Side-chain replacements in an antibody Fv against an ASCH domain-containing protein

The target is an ASCH domain-containing protein: MTPQEMWNIYKQINPSIGDEIDAWAFGVEADLLADLVLRGEKTATASAYDLYTVEDEPLPQEGTFDVILDSQNQAVCIVEITKVSVQPFHQVSVDHAFKEGEGDKSLAYWRQVHEEFFTEWLEEAGLTFTPDSKVVLEEFRKVYPL

The starting Fv, with its heavy and light chains each numbered sequentially: VH: DVQLQESGPSLVKPSQTLSLTCSVTGDKRKVPGFSWIRKFPGNRLEYMGYVKIEYRTSYNPSLKSRISITRDTSKNQYYLDLNSVTTEDTATYYCANNKLDYWGQGTLVTVSA VL: DIVLTQSPATLSVTPGNSVSLSCRASQSISNNLHWYQQKSHESPRLLIKAASELMSGIPSRFSGSGSGTDFTLSINSVETEDFGMYFCQQDQSSIKTFGGGTKLEIK

Computed backbone of the complex, before any changes:
Amino acid sequence: MTPQEMWNIYKQINPSIGDEIDAWAFGVEADLLADLVLRGEKTATASAYDLYTVEDEPLPQEGTFDVILDSQNQAVCIVEITKVSVQPFHQVSVDHAFKEGEGDKSLAYWRQVHEEFFTEWLEEAGLTFTPDSKVVLEEFRKVYPL
Amino acid sequence: DVQLQESGPSLVKPSQTLSLTCSVTGDKRKVPGFSWIRKFPGNRLEYMGYVKIEYRTSYNPSLKSRISITRDTSKNQYYLDLNSVTTEDTATYYCANNKLDYWGQGTLVTVSA
Amino acid sequence: DIVLTQSPATLSVTPGNSVSLSCRASQSISNNLHWYQQKSHESPRLLIKAASELMSGIPSRFSGSGSGTDFTLSINSVETEDFGMYFCQQDQSSIKTFGGGTKLEIK
Repeated sequence: MTPQEMWNIYKQINPSIGDEIDAWAFGVEADLLADLVLRGEKTATASAYDLYTVEDEPLPQEGTFDVILDSQNQAVCIVEITKVSVQPFHQVSVDHAFKEGEGDKSLAYWRQVHEEFFTEWLEEAGLTFTPDSKVVLEEFRKVYPL
Repeated sequence: DVQLQESGPSLVKPSQTLSLTCSVTGDKRKVPGFSWIRKFPGNRLEYMGYVKIEYRTSYNPSLKSRISITRDTSKNQYYLDLNSVTTEDTATYYCANNKLDYWGQGTLVTVSA
Repeated sequence: DIVLTQSPATLSVTPGNSVSLSCRASQSISNNLHWYQQKSHESPRLLIKAASELMSGIPSRFSGSGSGTDFTLSINSVETEDFGMYFCQQDQSSIKTFGGGTKLEIK
């Protein structure tokens, strides 16, 4: 199913979503993470705040809808962004790590994995990752399939 | 100072996959993420999609999931694969950073039997 | 999709005169509108970002204005190197779109 096909089906359920489709795949473990979202085990994600500035992109917005793709760019589900916050990495909560749904869902696992990725990605942009580096936290819910 | 250079075939047959490479030299911090754009005969520009530093991708829905954009950080290269091409995919293909302020020179790809 | 309509399609001008190029968006895009120049056999070059911010190295005879749906690129005292294609581009949406272009040519 293409993103356009899934969007059209969901628009019959929620006519307010408009015609602009934001479809994307997770950068790491795209099939696994998309399946976690589909099953309701992953309801949050995190990204590096400084990369939005480097790439000149707006922060995610609450109340918008995204199509989650698999590794073959097929639509898996639609999510609604329900909360966006920005905070230092060291302040990310046990509750957020649980909502990310990855690994054993522990904060320790979450910190280990994300410290590794954020360090690599910020260094590629000529920046340094520290525990004070800001992260963008998004919470979302799957709205389609129902 | 950063330089982008497209490379790949100039002629592709219908139904085949078009595969292009973008090579980045110089200050890579100015190309943190990466886009492909094409210019059709008649001067119409189409944004095809991007890949970010964190490997997240997004594609123009008009391409009907035929597109894949990938990167190899060890080679400072970014790739475009466009599957199942037709003569309507004949265009000059550009790579650019996600801000679209650094562009390659472009490569003309003709799709013809 | 956000449609950008550029007018005129072709603009003939004598060097030394001033011109204005129009770009109209199908919905409000705030100031998320950018202007590019493309000369024959060259890649696009970013002139103006965010409707009005002149890029480094671009001559001061170029300027941009507008917000919302109506945007203008102005060239004060056109020079011979200015002839070519001009495109507007929006990034209000995640899928960027371009206008159809205005050809600036010698009169």

All structures and changes in binding described here are computational predictions, not experimental observations.

1. Heavy Y50F leaves the modelled interaction essentially unchanged. Tyr50, in CDR-H2, only grazes target Glu57, and phenylalanine does the same, so the hydroxyl appears to contribute little. Elsewhere, heavy Arg29 loses its contact with target Gly126. The starting design remains the running best.

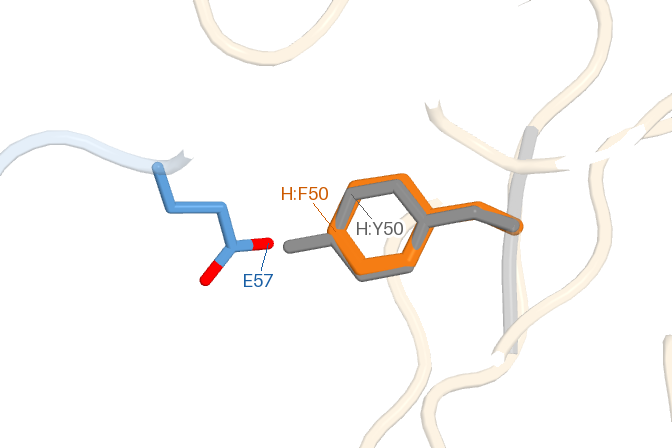
Heavy Y50F beside target Glu57, with the old side chain in gray, the new one in orange and the target in blue. These views use one predicted model apiece and draw its polar contacts as dashes; only those that persist from model to model count as bonds in the text.

2. With heavy E54L, the design ranks far lower. Glu54 of CDR-H2 rests against target Trp121 and lies close to the like charge of target Glu55. Leucine might be expected to relieve that repulsion and suit the indole ring, yet the variant cannot be placed on the target with any certainty. The glutamate may help to set the position of the loop, but there are no reliable new contacts to explain the loss. Glu54 stays.

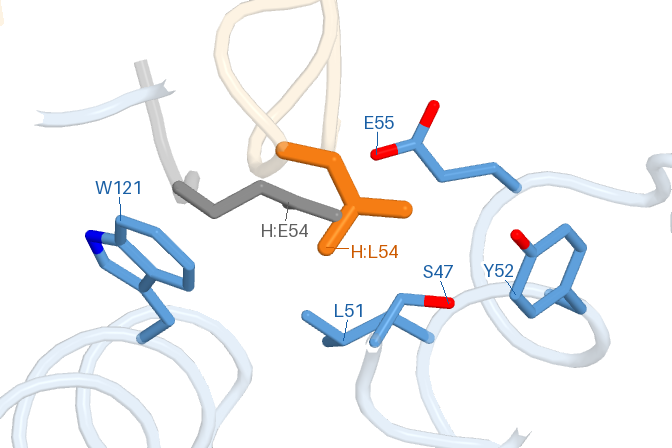
Heavy E54L with target Ser47, Leu51, Tyr52, Glu55 and Trp121.

3. Heavy R29Y/T57D is predicted to bind much more weakly. In the running best, Arg29 of CDR-H1 lies against target Ala125 and Gly126, while Thr57 of CDR-H2 hydrogen-bonds, backbone to backbone, with target Ala25. The variant has no dependable binding geometry. Removing a positive charge and adding a negative one plausibly suits this acidic surface poorly, although the blame cannot be assigned to either replacement alone. Neither is kept.

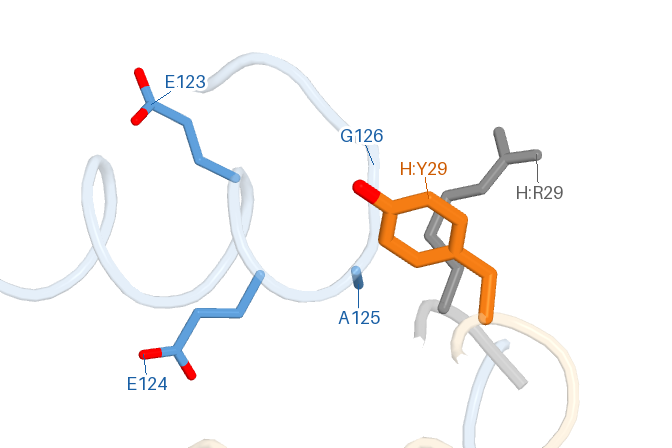
Heavy R29Y with target Glu123, Glu124, Ala125 and Gly126.

4. Heavy I53L/T57I weakens the modelled interaction. Ile53 of CDR-H2 sits against the helical target residues Leu51, Trp121 and Glu124. Leucine retains Leu51 and Glu124 but meets Trp121 through a backbone hydrogen bond, and heavy Tyr55 now leans on that tryptophan. At heavy position 57, isoleucine preserves the main-chain bond to target Ala25. The altered fit around Trp121 may be the cost, but the effects of the paired replacements cannot be separated. Both are set aside.

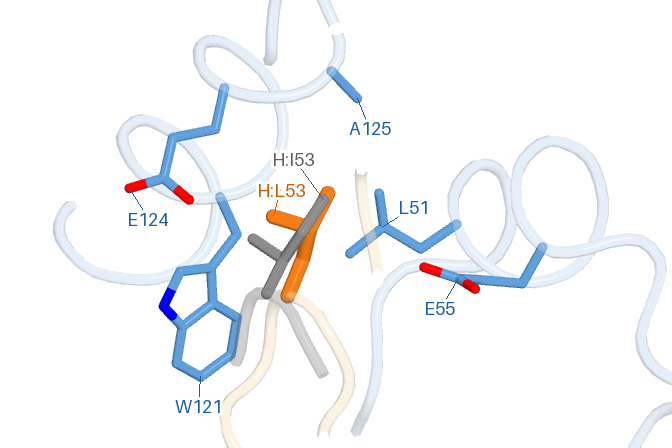
Heavy I53L among target Leu51, Glu55, Trp121, Glu124 and Ala125.

5. Heavy Y55G ranks higher and becomes the running best. The CDR-H2 tyrosine lies against Gly27 in a target loop, whereas glycine merely brushes target Phe26 and Gly27. Nearby, heavy Ile53 exchanges its contact with target Trp121 for one with Ala125. Since the glycine offers almost no contact of its own, the benefit probably comes from reduced bulk or from the wider range of backbone angles it allows, either of which could let the loop settle more comfortably.

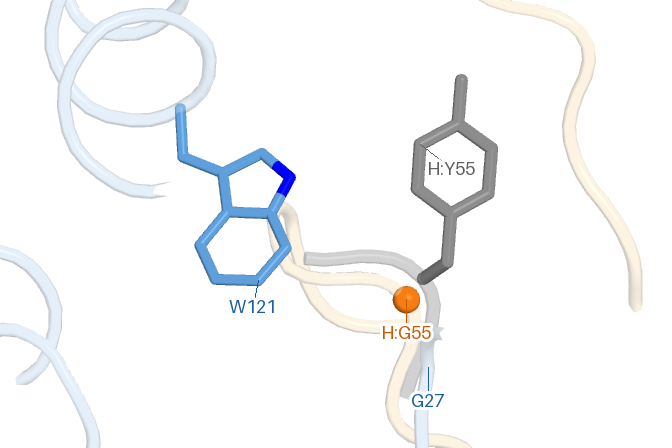
Heavy Y55G with target Gly27 and Trp121.

6. Adding light Q92Y makes no appreciable difference to predicted binding. Gln92 of CDR-L3 has no persistent partner on the target, while tyrosine reaches target Glu20. Light Ser94 also gains a hydrogen bond to the backbone of target Ile21, and heavy Lys99 meets target Glu55. An aromatic ring laid against a charged loop residue may simply be worth little. The replacement is not carried forward.

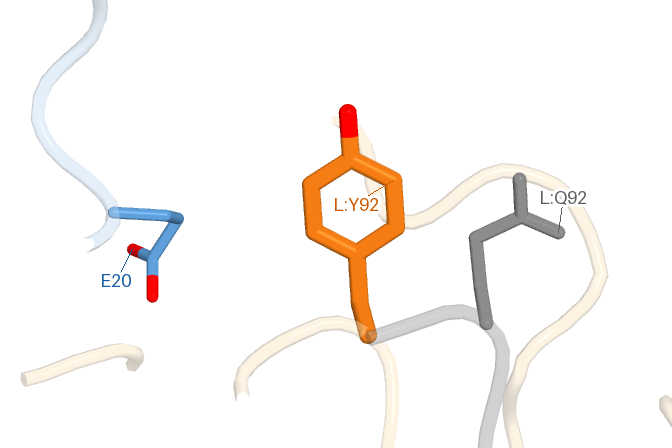
Light Q92Y beside target Glu20.

7. Light K49H ranks about level with the running best. The framework lysine forms a salt bridge with target Asp56, which the shorter, mostly neutral histidine scarcely reaches. Heavy Lys99 meanwhile gains contact with target Glu55. Either that compensates, or the bridge is worth little, as is common for ion pairs that compete with water. Light Lys49 is retained.

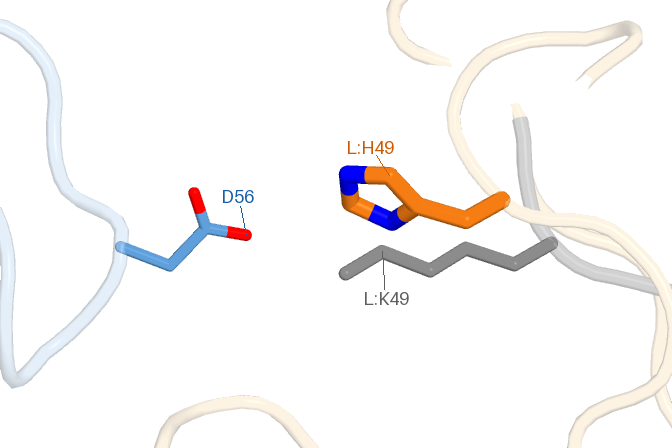
Light K49H beside target Asp56.

8. The modelled interaction holds steady with light Q27N. Gln27 of CDR-L1 makes only glancing contact with target Glu20, and the shorter asparagine forms a hydrogen bond with target Asp19. A new hydrogen bond often just replaces one made to solvent, which may be why nothing is gained. The running best is unchanged.

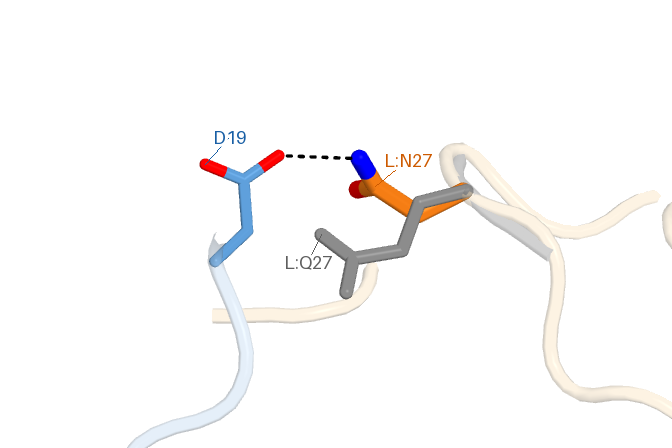
Light Q27N near target Asp19, with the old binder laid onto the new pose.

9. Light S94G is predicted to bind about as tightly as the running best. Ser94 of CDR-L3 is only just in contact with target Asp22, and glycine is similarly marginal against target Glu20 and Asp22. Heavy Lys99 picks up contacts with target Glu55 and the backbone of Val54, without net benefit. The serine side chain seems dispensable in this setting, but removing it offers no advantage, so it stays.

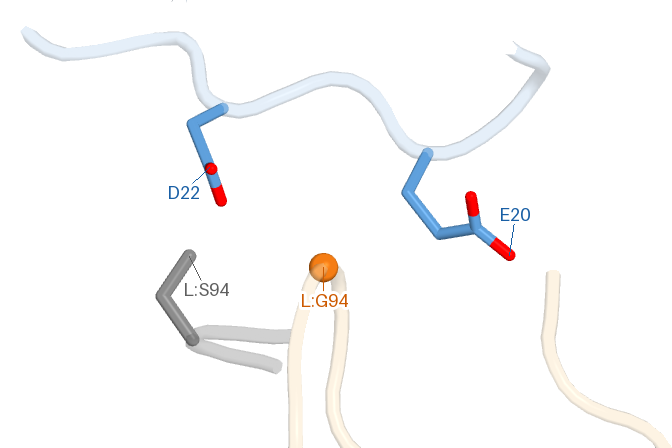
Light S94G near target Glu20 and Asp22, with the old binder superimposed on the new pose.

10. With heavy S58G, the modelled interaction gets stronger. Ser58 of CDR-H2 hydrogen-bonds to the backbone of Ala23 in a target strand, and glycine gives up that bond, only skimming target Ala23 and Trp24. In CDR-H3, Asn98 loses its hydrogen bond to target Glu55, while Lys99 comes against that glutamate and bonds to the backbone of target Val54. These exchanges do not clearly explain the gain; one possibility is that glycine lets the heavy main chain lie more easily along the strand. The running best now carries heavy Y55G/S58G.

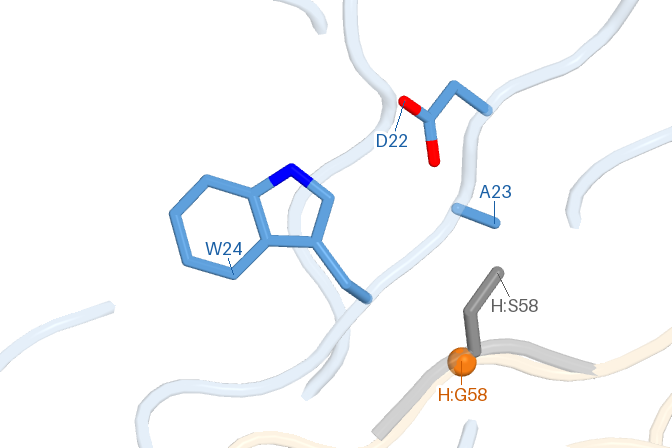
Heavy S58G alongside target Asp22, Ala23 and Trp24.

11. Heavy T57Y ranks lower. Tyrosine preserves the backbone pairing with target Ala25 and adds packing against it, but the neighbouring framework contacts rearrange. Heavy Ser65 and Ile67 lose their hydrogen bonds with target Asn73, and heavy Pro61 leaves target Ile21. New contacts, including a backbone bond from heavy Lys64 to target Asn73, evidently do not make up the difference. The large ring probably displaces this stretch of the heavy chain, and Thr57 is kept.

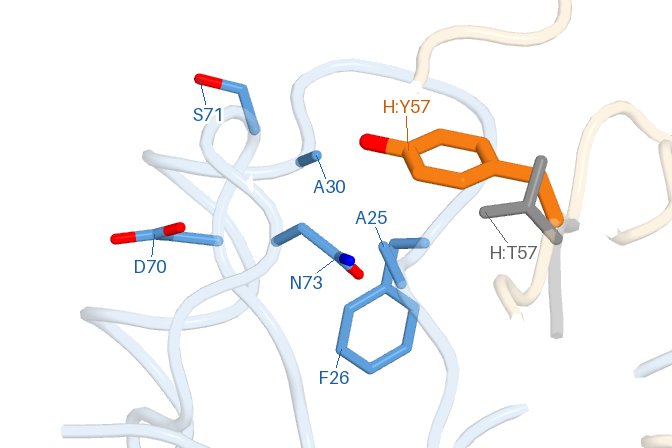
Heavy T57Y with target Ala25, Phe26, Ala30, Asp70, Ser71 and Asn73.

12. For heavy G33A/K52H, predicted binding is much weaker. Lys52 of CDR-H2 forms a salt bridge with target Glu57, whereas histidine rests on target Leu51 instead. In CDR-H1, Gly33 lightly touches target Glu55, and alanine makes no lasting contact. Heavy Lys99 also loses its hold on target Val54 and Asp56. Loss of a positive charge facing this acidic segment is a likely cause, although the added methyl group at heavy position 33 could matter too. The pair is discarded.

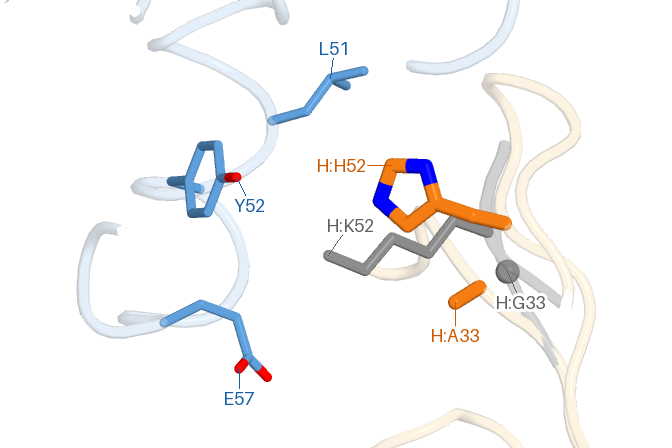
Heavy G33A/K52H with target Leu51, Tyr52 and Glu57.

13. Heavy I53M is predicted to bind more weakly. In the running best, Ile53 now spans target Leu51, Trp121, Glu124 and Ala125. Methionine keeps the others but loses Leu51. A compact, β-branched side chain seems to bridge these helical residues better than a flexible, unbranched one, a reading consistent with the leucine in variant 4. Ile53 stays.

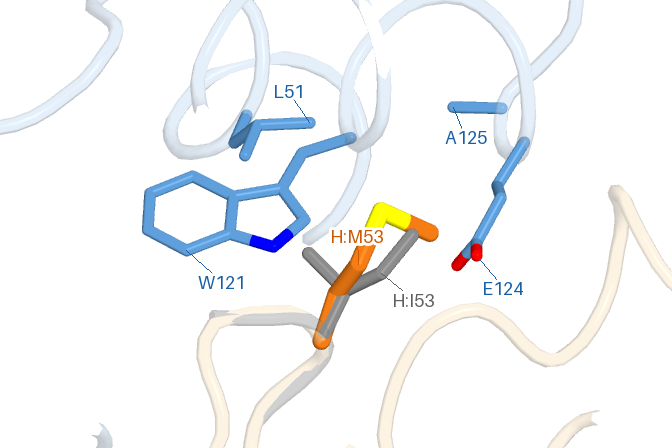
Heavy I53M among target Leu51, Trp121, Glu124 and Ala125.

14. Heavy R56K/light S94R ranks far higher and becomes the running best. At position 56 of CDR-H2, lysine lies against target Trp24 as arginine does. Light Ser94, which by this stage hydrogen-bonds to target Asp22, gives way to an arginine that forms salt bridges with both Asp22 and Glu57 of the target. Heavy Asn98 regains its bond to target Glu55, and light Asp1 pairs backbones with target Asp19, while heavy Lys99 loses its bond to target Val54. A long, positive side chain linking separate acidic segments is the most apparent explanation, but neither replacement is tested alone, so the gain belongs to the pair.

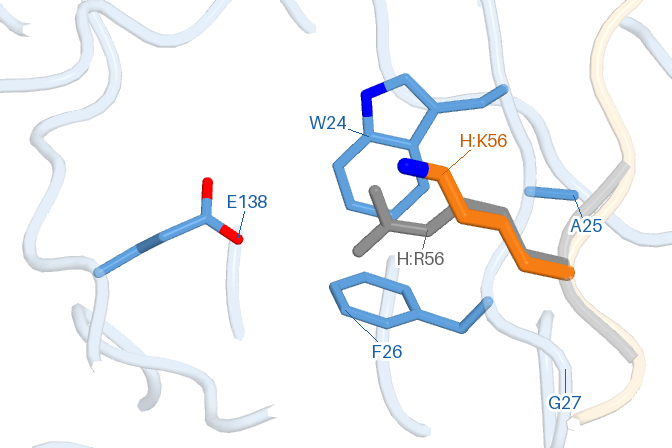
Heavy R56K with target Trp24, Ala25, Phe26, Gly27 and Glu138.

The best design overall carries heavy Y55G/R56K/S58G and light S94R. It ranks far higher than the starting Fv, and its interface is predicted with confidence.

Its sequence: VH: DVQLQESGPSLVKPSQTLSLTCSVTGDKRKVPGFSWIRKFPGNRLEYMGYVKIEGKTGYNPSLKSRISITRDTSKNQYYLDLNSVTTEDTATYYCANNKLDYWGQGTLVTVSA VL: DIVLTQSPATLSVTPGNSVSLSCRASQSISNNLHWYQQKSHESPRLLIKAASELMSGIPSRFSGSGSGTDFTLSINSVETEDFGMYFCQQDQSRIKTFGGGTKLEIK

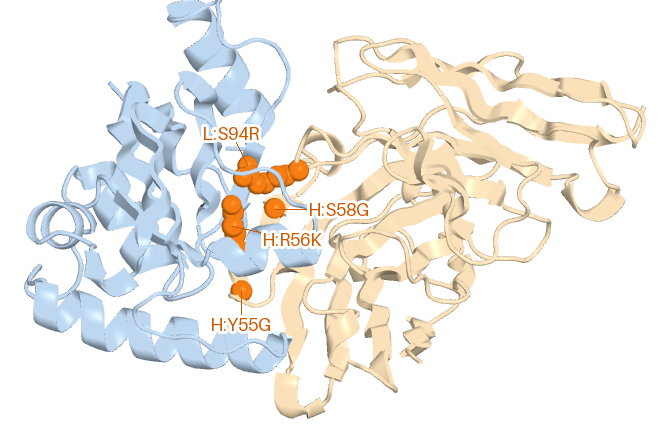
The whole final complex, with the target in pale blue, the binder in pale orange and the side chains that differ from the start as orange spheres.

Against this target, the predictions favor a binder that meets acidic residues with long, positive side chains. Heavy Lys52 pairs with target Glu57, light Arg94 with target Asp22 and Glu57, and heavy Arg71 with target Glu124, while heavy Asn98 and Lys99 cover target Glu55 and Asp56. Placement appears to count for more than charge alone, since the bridge from light Lys49 can be given up without evident cost and the acidic heavy Glu54 is strongly preferred to leucine.

CDR-H2 carries much of the modelled interface. The favored arrangement has isoleucine at heavy 53 against target Leu51 and Trp121, the long side chain of heavy Lys56 against target Trp24, and glycine at heavy 55 and 58. Heavy Thr57 and Tyr59 pair their backbones with the target strand at Ala25 and Ala23, and the adjoining framework holds target Asn73.

The predictions argue against tyrosine at heavy 57, methionine at heavy 53 and leucine at heavy 54. On the less certain evidence of paired replacements, they also disfavor removing positive charge at heavy 29 or 52, or adding negative charge at heavy 57. Extra contacts from neutral side chains to target Asp19 and Glu20 bring no predicted gain.